# Mutating a nanobody against the cyclin-dependent kinases regulatory subunit

The target is the cyclin-dependent kinases regulatory subunit, a small protein that associates with the kinases driving the cell cycle. The site is a face of its β-sheet and the adjoining loops, where nonpolar and aromatic side chains lie beside histidines and acidic residues.

Target sequence: MAHKQIYYSDKYDDEEFEYRHVMLPKDIAKLVPKTHLLSESEWRNLGVQQSQGWVHYMIHEPEPHILLFRRPLPKKPEK

Starting nanobody: EVQLLESGGGEVQPGGSLRLSCAASGFTLRGYFMSWYRQAPGKQREWVSVILPGGPTLYAESVKGRFTISRDNAKNTLYLQMSSLRAEDTAVYYCAKRDTYSSTSSTYYWGQGTLVTVKP

Backbone model:
């Protein structure tokens, strides 16, 4: 059977954070713990490939196959 | 004193449209998970849509392509534009704010609900 690949959203931001979400195929999504936010090693073990600094910050219970990531925006130059 | 006040519900024919509003007070909508849920008679409350911090929107499969969530930060108001309405969309619709605290727990704040009836 053909499997969908992991989908990576474009990045989006607010004033403090840059965000991205990742959609897992159903077979991988079944492996996502529902009890805690994933560490970097945990989401890399699921096959998610992205640069360092991304933090899994929120569980969206209705759609557990979607992993929500954010990281701080670069700070403004000091004055 | 987080408060959410839904409005815009009513009766509509199949295929019709409605726009629901949720006026928020006690917090600024920007930066929070803001959601719509609905509860049909005799059924459990189900998720409909969410607008994420930073602006992307997600939808339950049953409403994808027919419903649009949005917000107006100047008016501190969340919207749900519903189109191509069907009988199965009949429900009380609730606006929800999700507490974005970290790993320990999450709490939802709910409005009173607004009834949408799609007549057969």
């Amino acid at each position: 059977m053909a499997h969908k690949q992991i989908y990576y959203s474009d990045k989006y931001d607010d004033e403090e954070f840059e965000y991205r979400h990742v959609m897992l195929p159903k077979d991988i999504a079944k492996l996502v713990p529902k009890t805690h936010l994933l560490s970097e090693s945990e989401w890399r073990n699921l096959g998610v490939q992205q640069s360092q600094g991304w933090v899994h910050y929120m569980i969206h219970e209705p759609e557990p196959h979607i992993l929500l990531f954010r990281r701080p925006l670069p700070k403004k130059p000091e004055k | 004193e987080v408060q959410l006040l839904e409005s815009g519900g009513g009766e509509v024919q199949p295929g019709g449209s409605l726009r629901l509003s949720c006026a928020a007070s006690g917090f600024t909508l920007r930066g929070y998970f803001m959601s719509w849920y609905r509860q049909a008679p005799g059924k459990q409350r189900e998720w409909v849509s969410v607008i994420l911090p930073g602006g992307p929107t997600l939808y339950a499969e049953s409403v994808k392509g027919r419903f649009t969530i949005s917000r107006d930060n100047a008016k501190n108001t969340l919207y749900l534009q519903m189109s191509s309405l069907r009988a199965e969309d009949t429900a009380v619709y609730y606006c929800a704010k999700r507490d974005t605290y970290s790993s320990t727990s999450s709490t939802y704040y709910w409005g009173q609900g607004t009834l949408v009836t799609v007549k057969p």

Numbering runs sequentially along each chain and follows no antibody scheme. All structures and effects on binding are a prediction model's estimates, presumably sensible but never measured.

In the starting design, Phe33 in the binder's CDR1 rests on target Tyr57, Met58 and Leu68. In CDR2, Leu52, Pro53 and Pro56 meet target Leu68, Tyr19 and Tyr12, respectively, while Arg98 and Tyr108 in CDR3 engage target Glu61. Each variant is built on and compared with the current lead, which at first is this design.

## Thr100Val and Tyr108Arg

Together, Thr100Val and Tyr108Arg are predicted to impair binding. In the current lead, Thr100 lies against target Met58 and Tyr108 hydrogen-bonds to target Glu61. Arginine might seem a natural partner for glutamate, but the model cannot place this variant reliably, and neither mutation can be blamed alone.

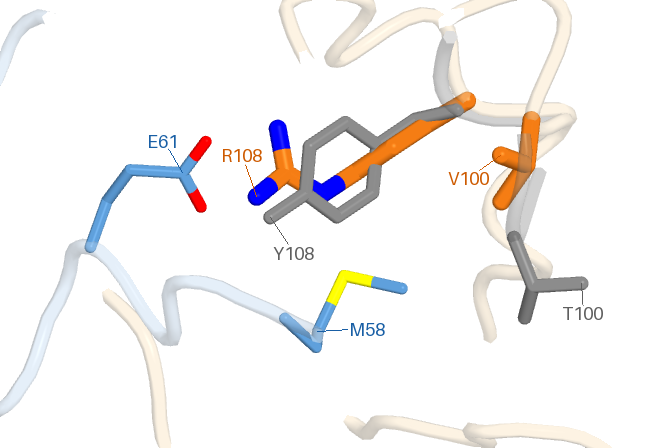
Thr100Val and Tyr108Arg are overlaid near target Met58 and Glu61, with old side chains gray, new ones orange and target residues blue. In every panel, a dashed line is a polar contact in that particular model; the text counts only contacts that most of the models share.

## Leu52Met

Leu52Met makes the nanobody less likely to bind, by the model. Leu52 makes a nonpolar contact with target Leu68, whereas the variant's pose is uncertain. Methionine is also nonpolar, so leucine's shorter, branched shape may be what matters.

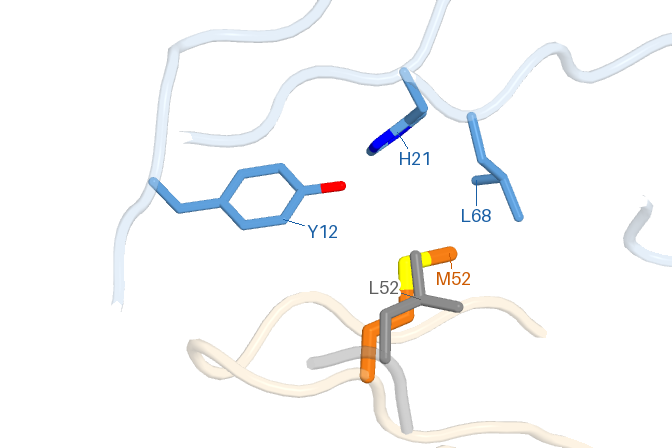
Leu52Met is shown with target Tyr12, His21 and Leu68.

## Pro53Asp

Pro53Asp is predicted to impair binding severely. The proline ring sits against target Tyr19, and with aspartate no dependable pose emerges. The mutation probably loosens CDR2 while putting a negative charge near the target's acidic residues.

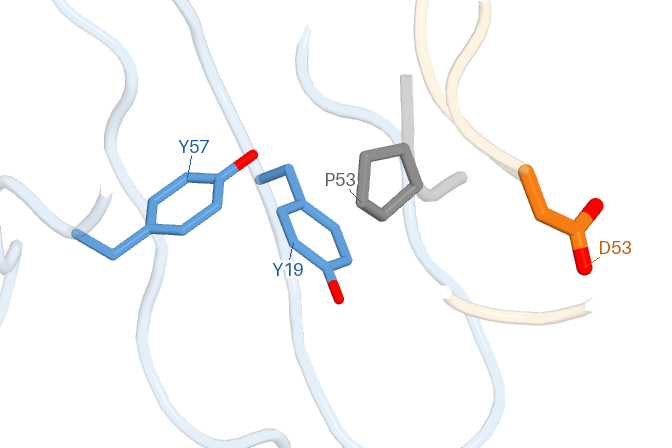
An overlay shows Pro53Asp beside target Tyr19 and Tyr57.

## Arg98Trp

With Arg98Trp, the model finds binding far less likely. Arg98 leans on target Met58, hydrogen-bonds to the backbone of Ile59 and forms a salt bridge with Glu61. The variant has no trustworthy pose, plausibly because a rigid, neutral indole cannot reproduce arginine's reach and polar bonds.

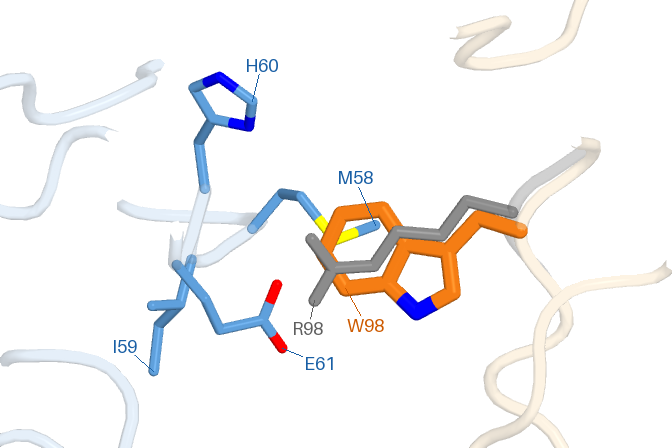
Arg98Trp is overlaid near target Met58, Ile59, His60 and Glu61.

## Arg98Tyr and Tyr108Gly

Combining Arg98Tyr with Tyr108Gly is predicted to impair binding greatly. Both original side chains engage target Glu61, and without them the model is unsure where the nanobody sits. Losing arginine could be enough, given Arg98Trp, but the effects are not separated here.

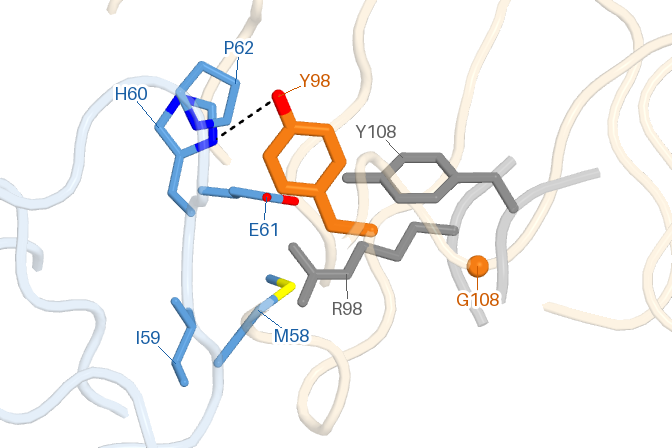
Arg98Tyr and Tyr108Gly appear with the target stretch from Met58 to Pro62.

## Ser103Pro

Ser103Pro is predicted to improve binding greatly, and this variant becomes the current lead. Serine at this CDR3 position only grazes target Leu37. Proline settles against Leu37 and Met58, and its backbone hydrogen-bonds to that of target Ile59. The neighbouring binder residue, Thr104, gains contacts with target His36, Leu37 and Ile59.

In exchange, the binder loses the Arg98 salt bridge and Tyr108 hydrogen bond to target Glu61, along with the contact between Thr100 and target Met58. Better nonpolar cover of Leu37 may outweigh these exposed interactions.

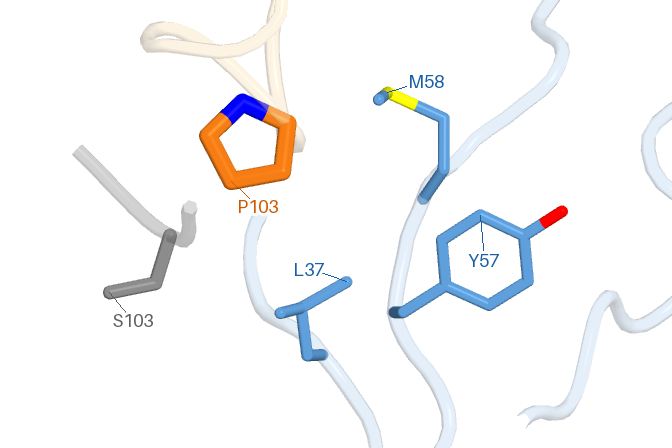
Ser103Pro is shown in superposition with target Leu37, Tyr57 and Met58.

## Phe33Tyr

By the model, Phe33Tyr makes binding more likely, and it is carried forward. Phenylalanine contacts target Tyr57, Met58 and Leu68. Tyrosine keeps Met58 but trades the others for His60, which it both touches and hydrogen-bonds. Elsewhere, binder Leu52 renews its contact with target Leu68, and Pro103 loses target Met58. The gain plausibly comes from giving the histidine a polar partner while retaining an aromatic ring.

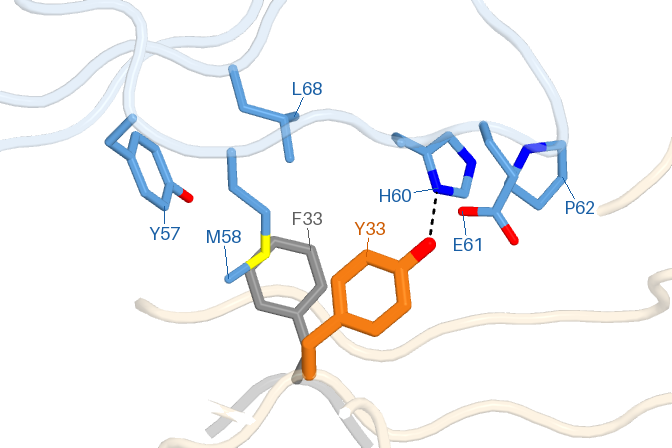
Phe33Tyr is drawn among target Tyr57, Met58, His60, Glu61, Pro62 and Leu68.

## Arg98Trp with Tyr33 and Pro103 in place

On this background, Arg98Trp is predicted to impair binding sharply, and the model cannot settle on a pose. Arg98 in the current lead has no salt bridge, but it retains target Met58 and the hydrogen bond to the Ile59 backbone. Its value therefore seems to go beyond pairing with Glu61.

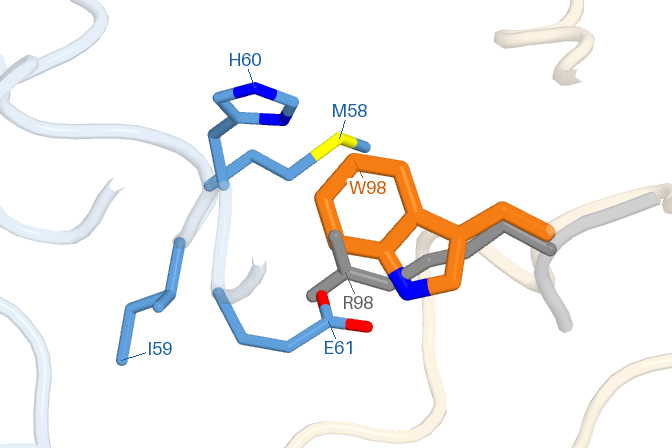
An overlay places Arg98Trp beside target Met58, Ile59, His60 and Glu61.

## Gly54Phe

The Gly54Phe variant is much less likely to bind, according to the model. Gly54 in CDR2 skims target Tyr12, Asp13 and Tyr19. Phenylalanine reaches target Asp14 and Tyr19, but binder Pro53 loses its own hold on Tyr19. New contacts need not help: the ring may displace a loop that depends on glycine's small size or backbone freedom.

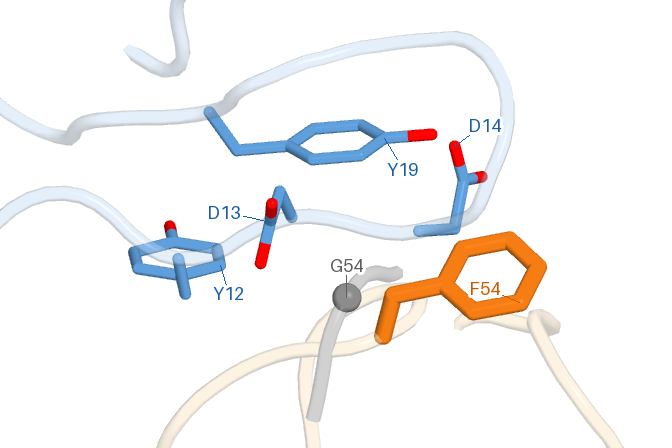
Gly54Phe is shown with target Tyr12, Asp13, Asp14 and Tyr19.

## Pro103Ile

Pro103Ile leaves predicted binding about the same, so proline stays. Isoleucine still covers target Leu37, although the backbone hydrogen bond to target Ile59 disappears, as do the contacts of binder Thr104 with target His36, Leu37 and Ile59. This suggests that a nonpolar side chain against Leu37 matters more than anything unique to proline.

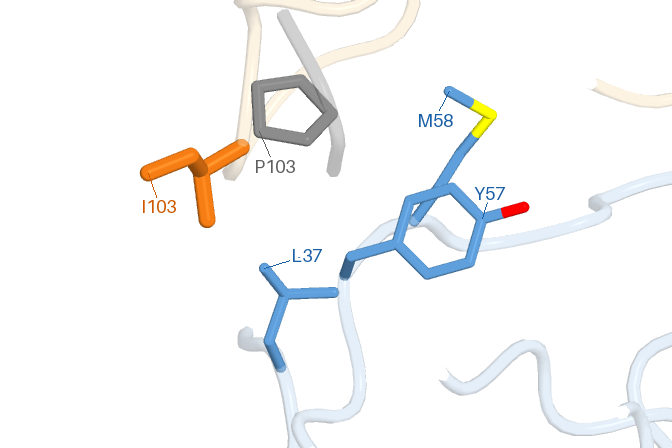
Pro103Ile appears beside target Leu37, Tyr57 and Met58.

## Gly31Arg and Pro56Gly

The pair Gly31Arg and Pro56Gly is predicted to improve binding, and both enter the current lead. Position 31 in CDR1 makes no consistent target contact before or after, and Gly56 only brushes target Tyr12, on which proline rested. Binder Leu58 gains target His21 and His60, while binder Val50 loses His60.

A more flexible CDR2 may seat Leu58 better, or arginine may add long-range attraction to the acidic site. Neither mutation is tested alone, so the credit belongs to the pair.

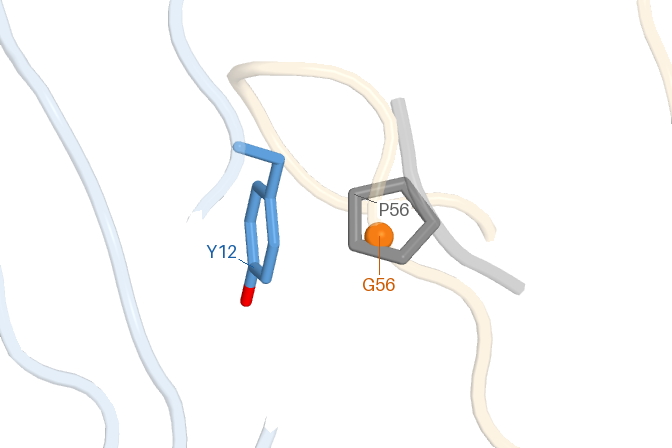
Pro56Gly is drawn next to target Tyr12.

## Leu52Ile and Gly54Trp

Binding becomes far less likely in the model with Leu52Ile and Gly54Trp. In the current lead, Leu52 meets target Leu68, and Gly54 lies lightly against target Tyr12, Asp13, Asp14 and Tyr19. The variant cannot be positioned with confidence. Crowding by tryptophan would agree with Gly54Phe, though isoleucine's different branching may contribute.

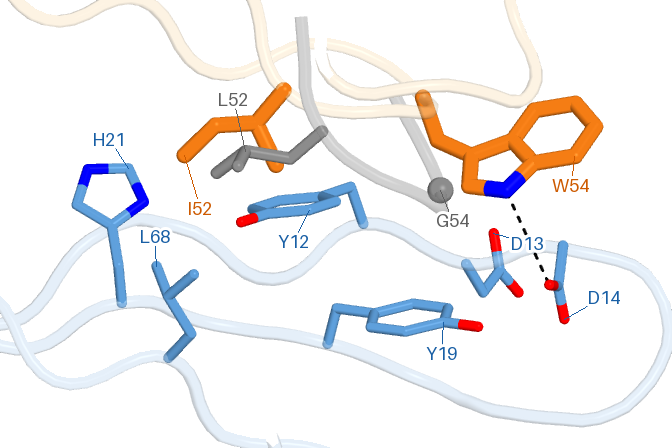
Leu52Ile and Gly54Trp are shown with target Tyr12, Asp13, Asp14, Tyr19, His21 and Leu68.

## Gly54Lys

Gly54Lys is predicted to impair binding heavily. With target Asp13 and Asp14 close to the glycine, a positive charge looks attractive, yet no reliable complex results. Space or backbone geometry probably counts for more here than complementary charge.

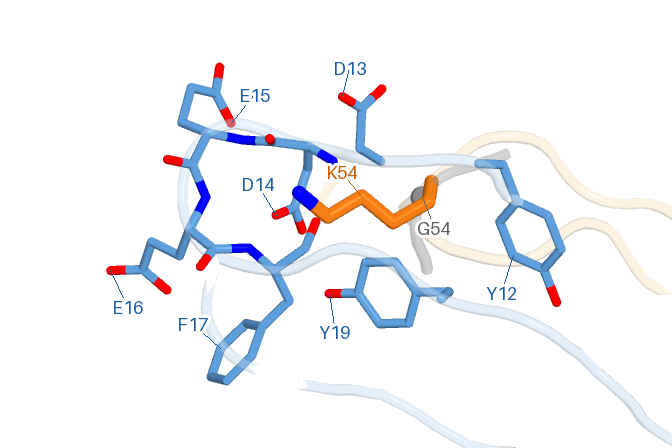
Gly54Lys is overlaid near target Tyr19 and the stretch from Tyr12 to Phe17.

## Thr104Ser

With Thr104Ser, the model finds binding about as likely as before, and threonine is kept. Thr104 nestles against target Thr35, His36, Leu37 and Ile59, whereas serine makes only glancing contact with Lys34, Thr35, His36, Ile59 and Glu61. As with Pro103Ile, close packing at position 104 appears dispensable.

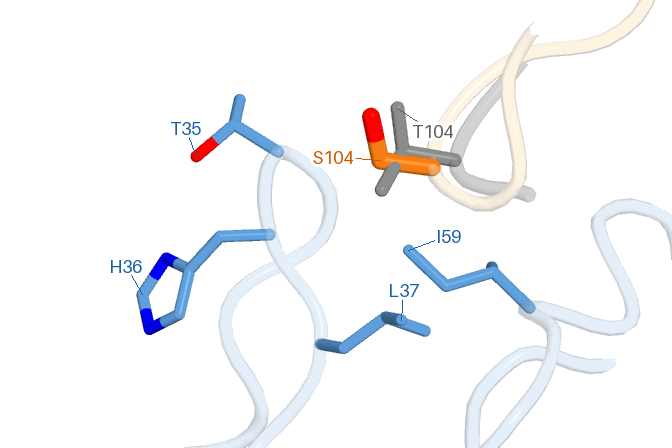
Thr104Ser appears with target Thr35, His36, Leu37 and Ile59.

## Gly54Leu and Gly55Asp

Gly54Leu with Gly55Asp is predicted to impair binding strongly. Both glycines lie at the edge of target Tyr12, with Gly54 also near Asp13, Asp14 and Tyr19, and replacing them leaves the pose unresolved. A side chain at position 54 is again suspect, although Asp55 could also be repelled by the acidic surface.

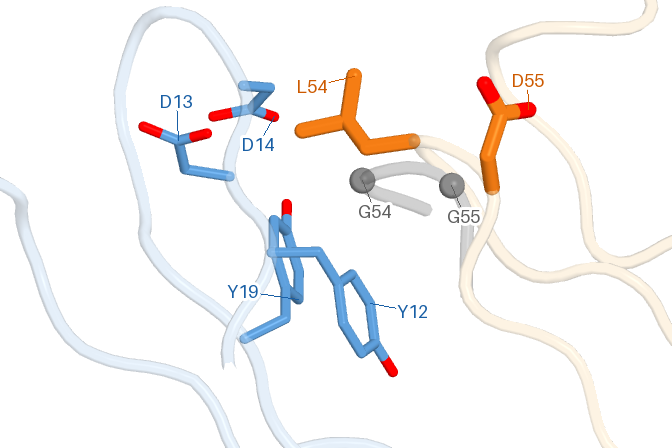
Gly54Leu and Gly55Asp are drawn with target Tyr12, Asp13, Asp14 and Tyr19.

## Tyr59Phe

Tyr59Phe has essentially no predicted effect on binding and is not adopted. Either ring at this CDR2 position only grazes target Glu63, so the hydroxyl seems to contribute little.

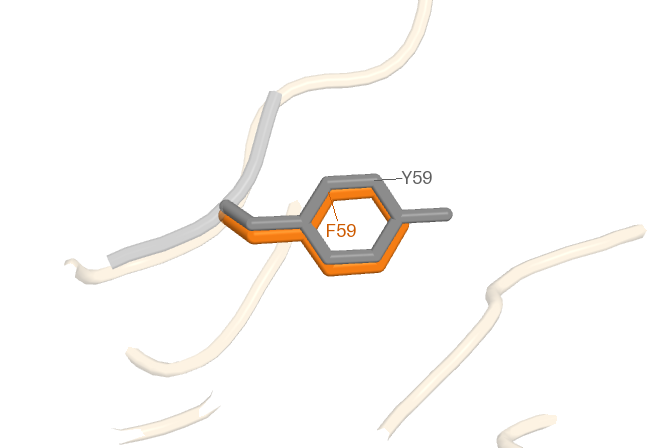
Tyr59Phe is shown with no target residue near enough to draw.

## The final design

The best design overall carries Gly31Arg, Phe33Tyr, Pro56Gly and Ser103Pro. By the model, it is far more likely to bind than the starting nanobody, and its interface is predicted with confidence.

Final sequence: EVQLLESGGGEVQPGGSLRLSCAASGFTLRRYYMSWYRQAPGKQREWVSVILPGGGTLYAESVKGRFTISRDNAKNTLYLQMSSLRAEDTAVYYCAKRDTYSPTSSTYYWGQGTLVTVKP

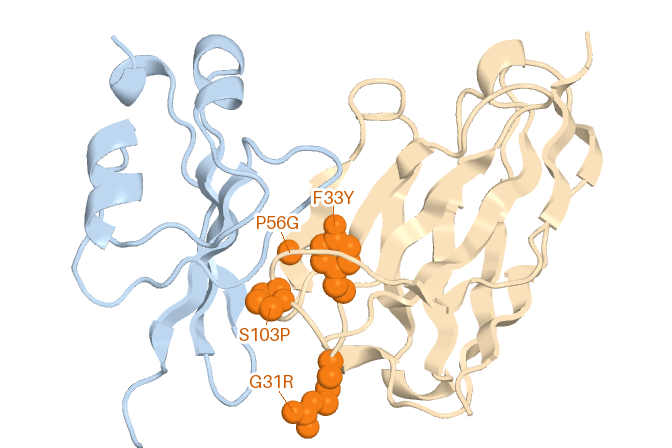
The whole final complex has the target in pale blue and the binder in pale orange, with side chains that differ from the start as orange spheres.

## What this target wants from a binder

The predictions favor a mixture of packing and hydrogen bonds along the target loop from Met58 to Glu63. Binder position 33 does better with tyrosine, whose hydroxyl can pair with target His60. Position 98 favors arginine, which spans target Met58 and the Ile59 backbone. Position 103 suits a nonpolar residue, proline or isoleucine, against target Leu37. Framework Trp47 covers target His60, Pro62 and Glu63, and binder Ser106 hydrogen-bonds to target Glu61, though neither is varied here.

On the sheet, the model favors binder Leu52 against target Leu68, Pro53 against target Tyr19, and glycine at position 54. Binder Arg31 and Gly56 are favored as a pair, with Leu58 then contacting target His21, His60 and Ile66. Binder positions 59 and 104 tolerate the conservative mutations tried.

The predictions argue against aromatic replacements for binder Arg98, methionine at 52, aspartate at 53 and, on the starting background, Thr100Val combined with Tyr108Arg. They also disfavor every variant with a large side chain at 54, whether aromatic, aliphatic or charged.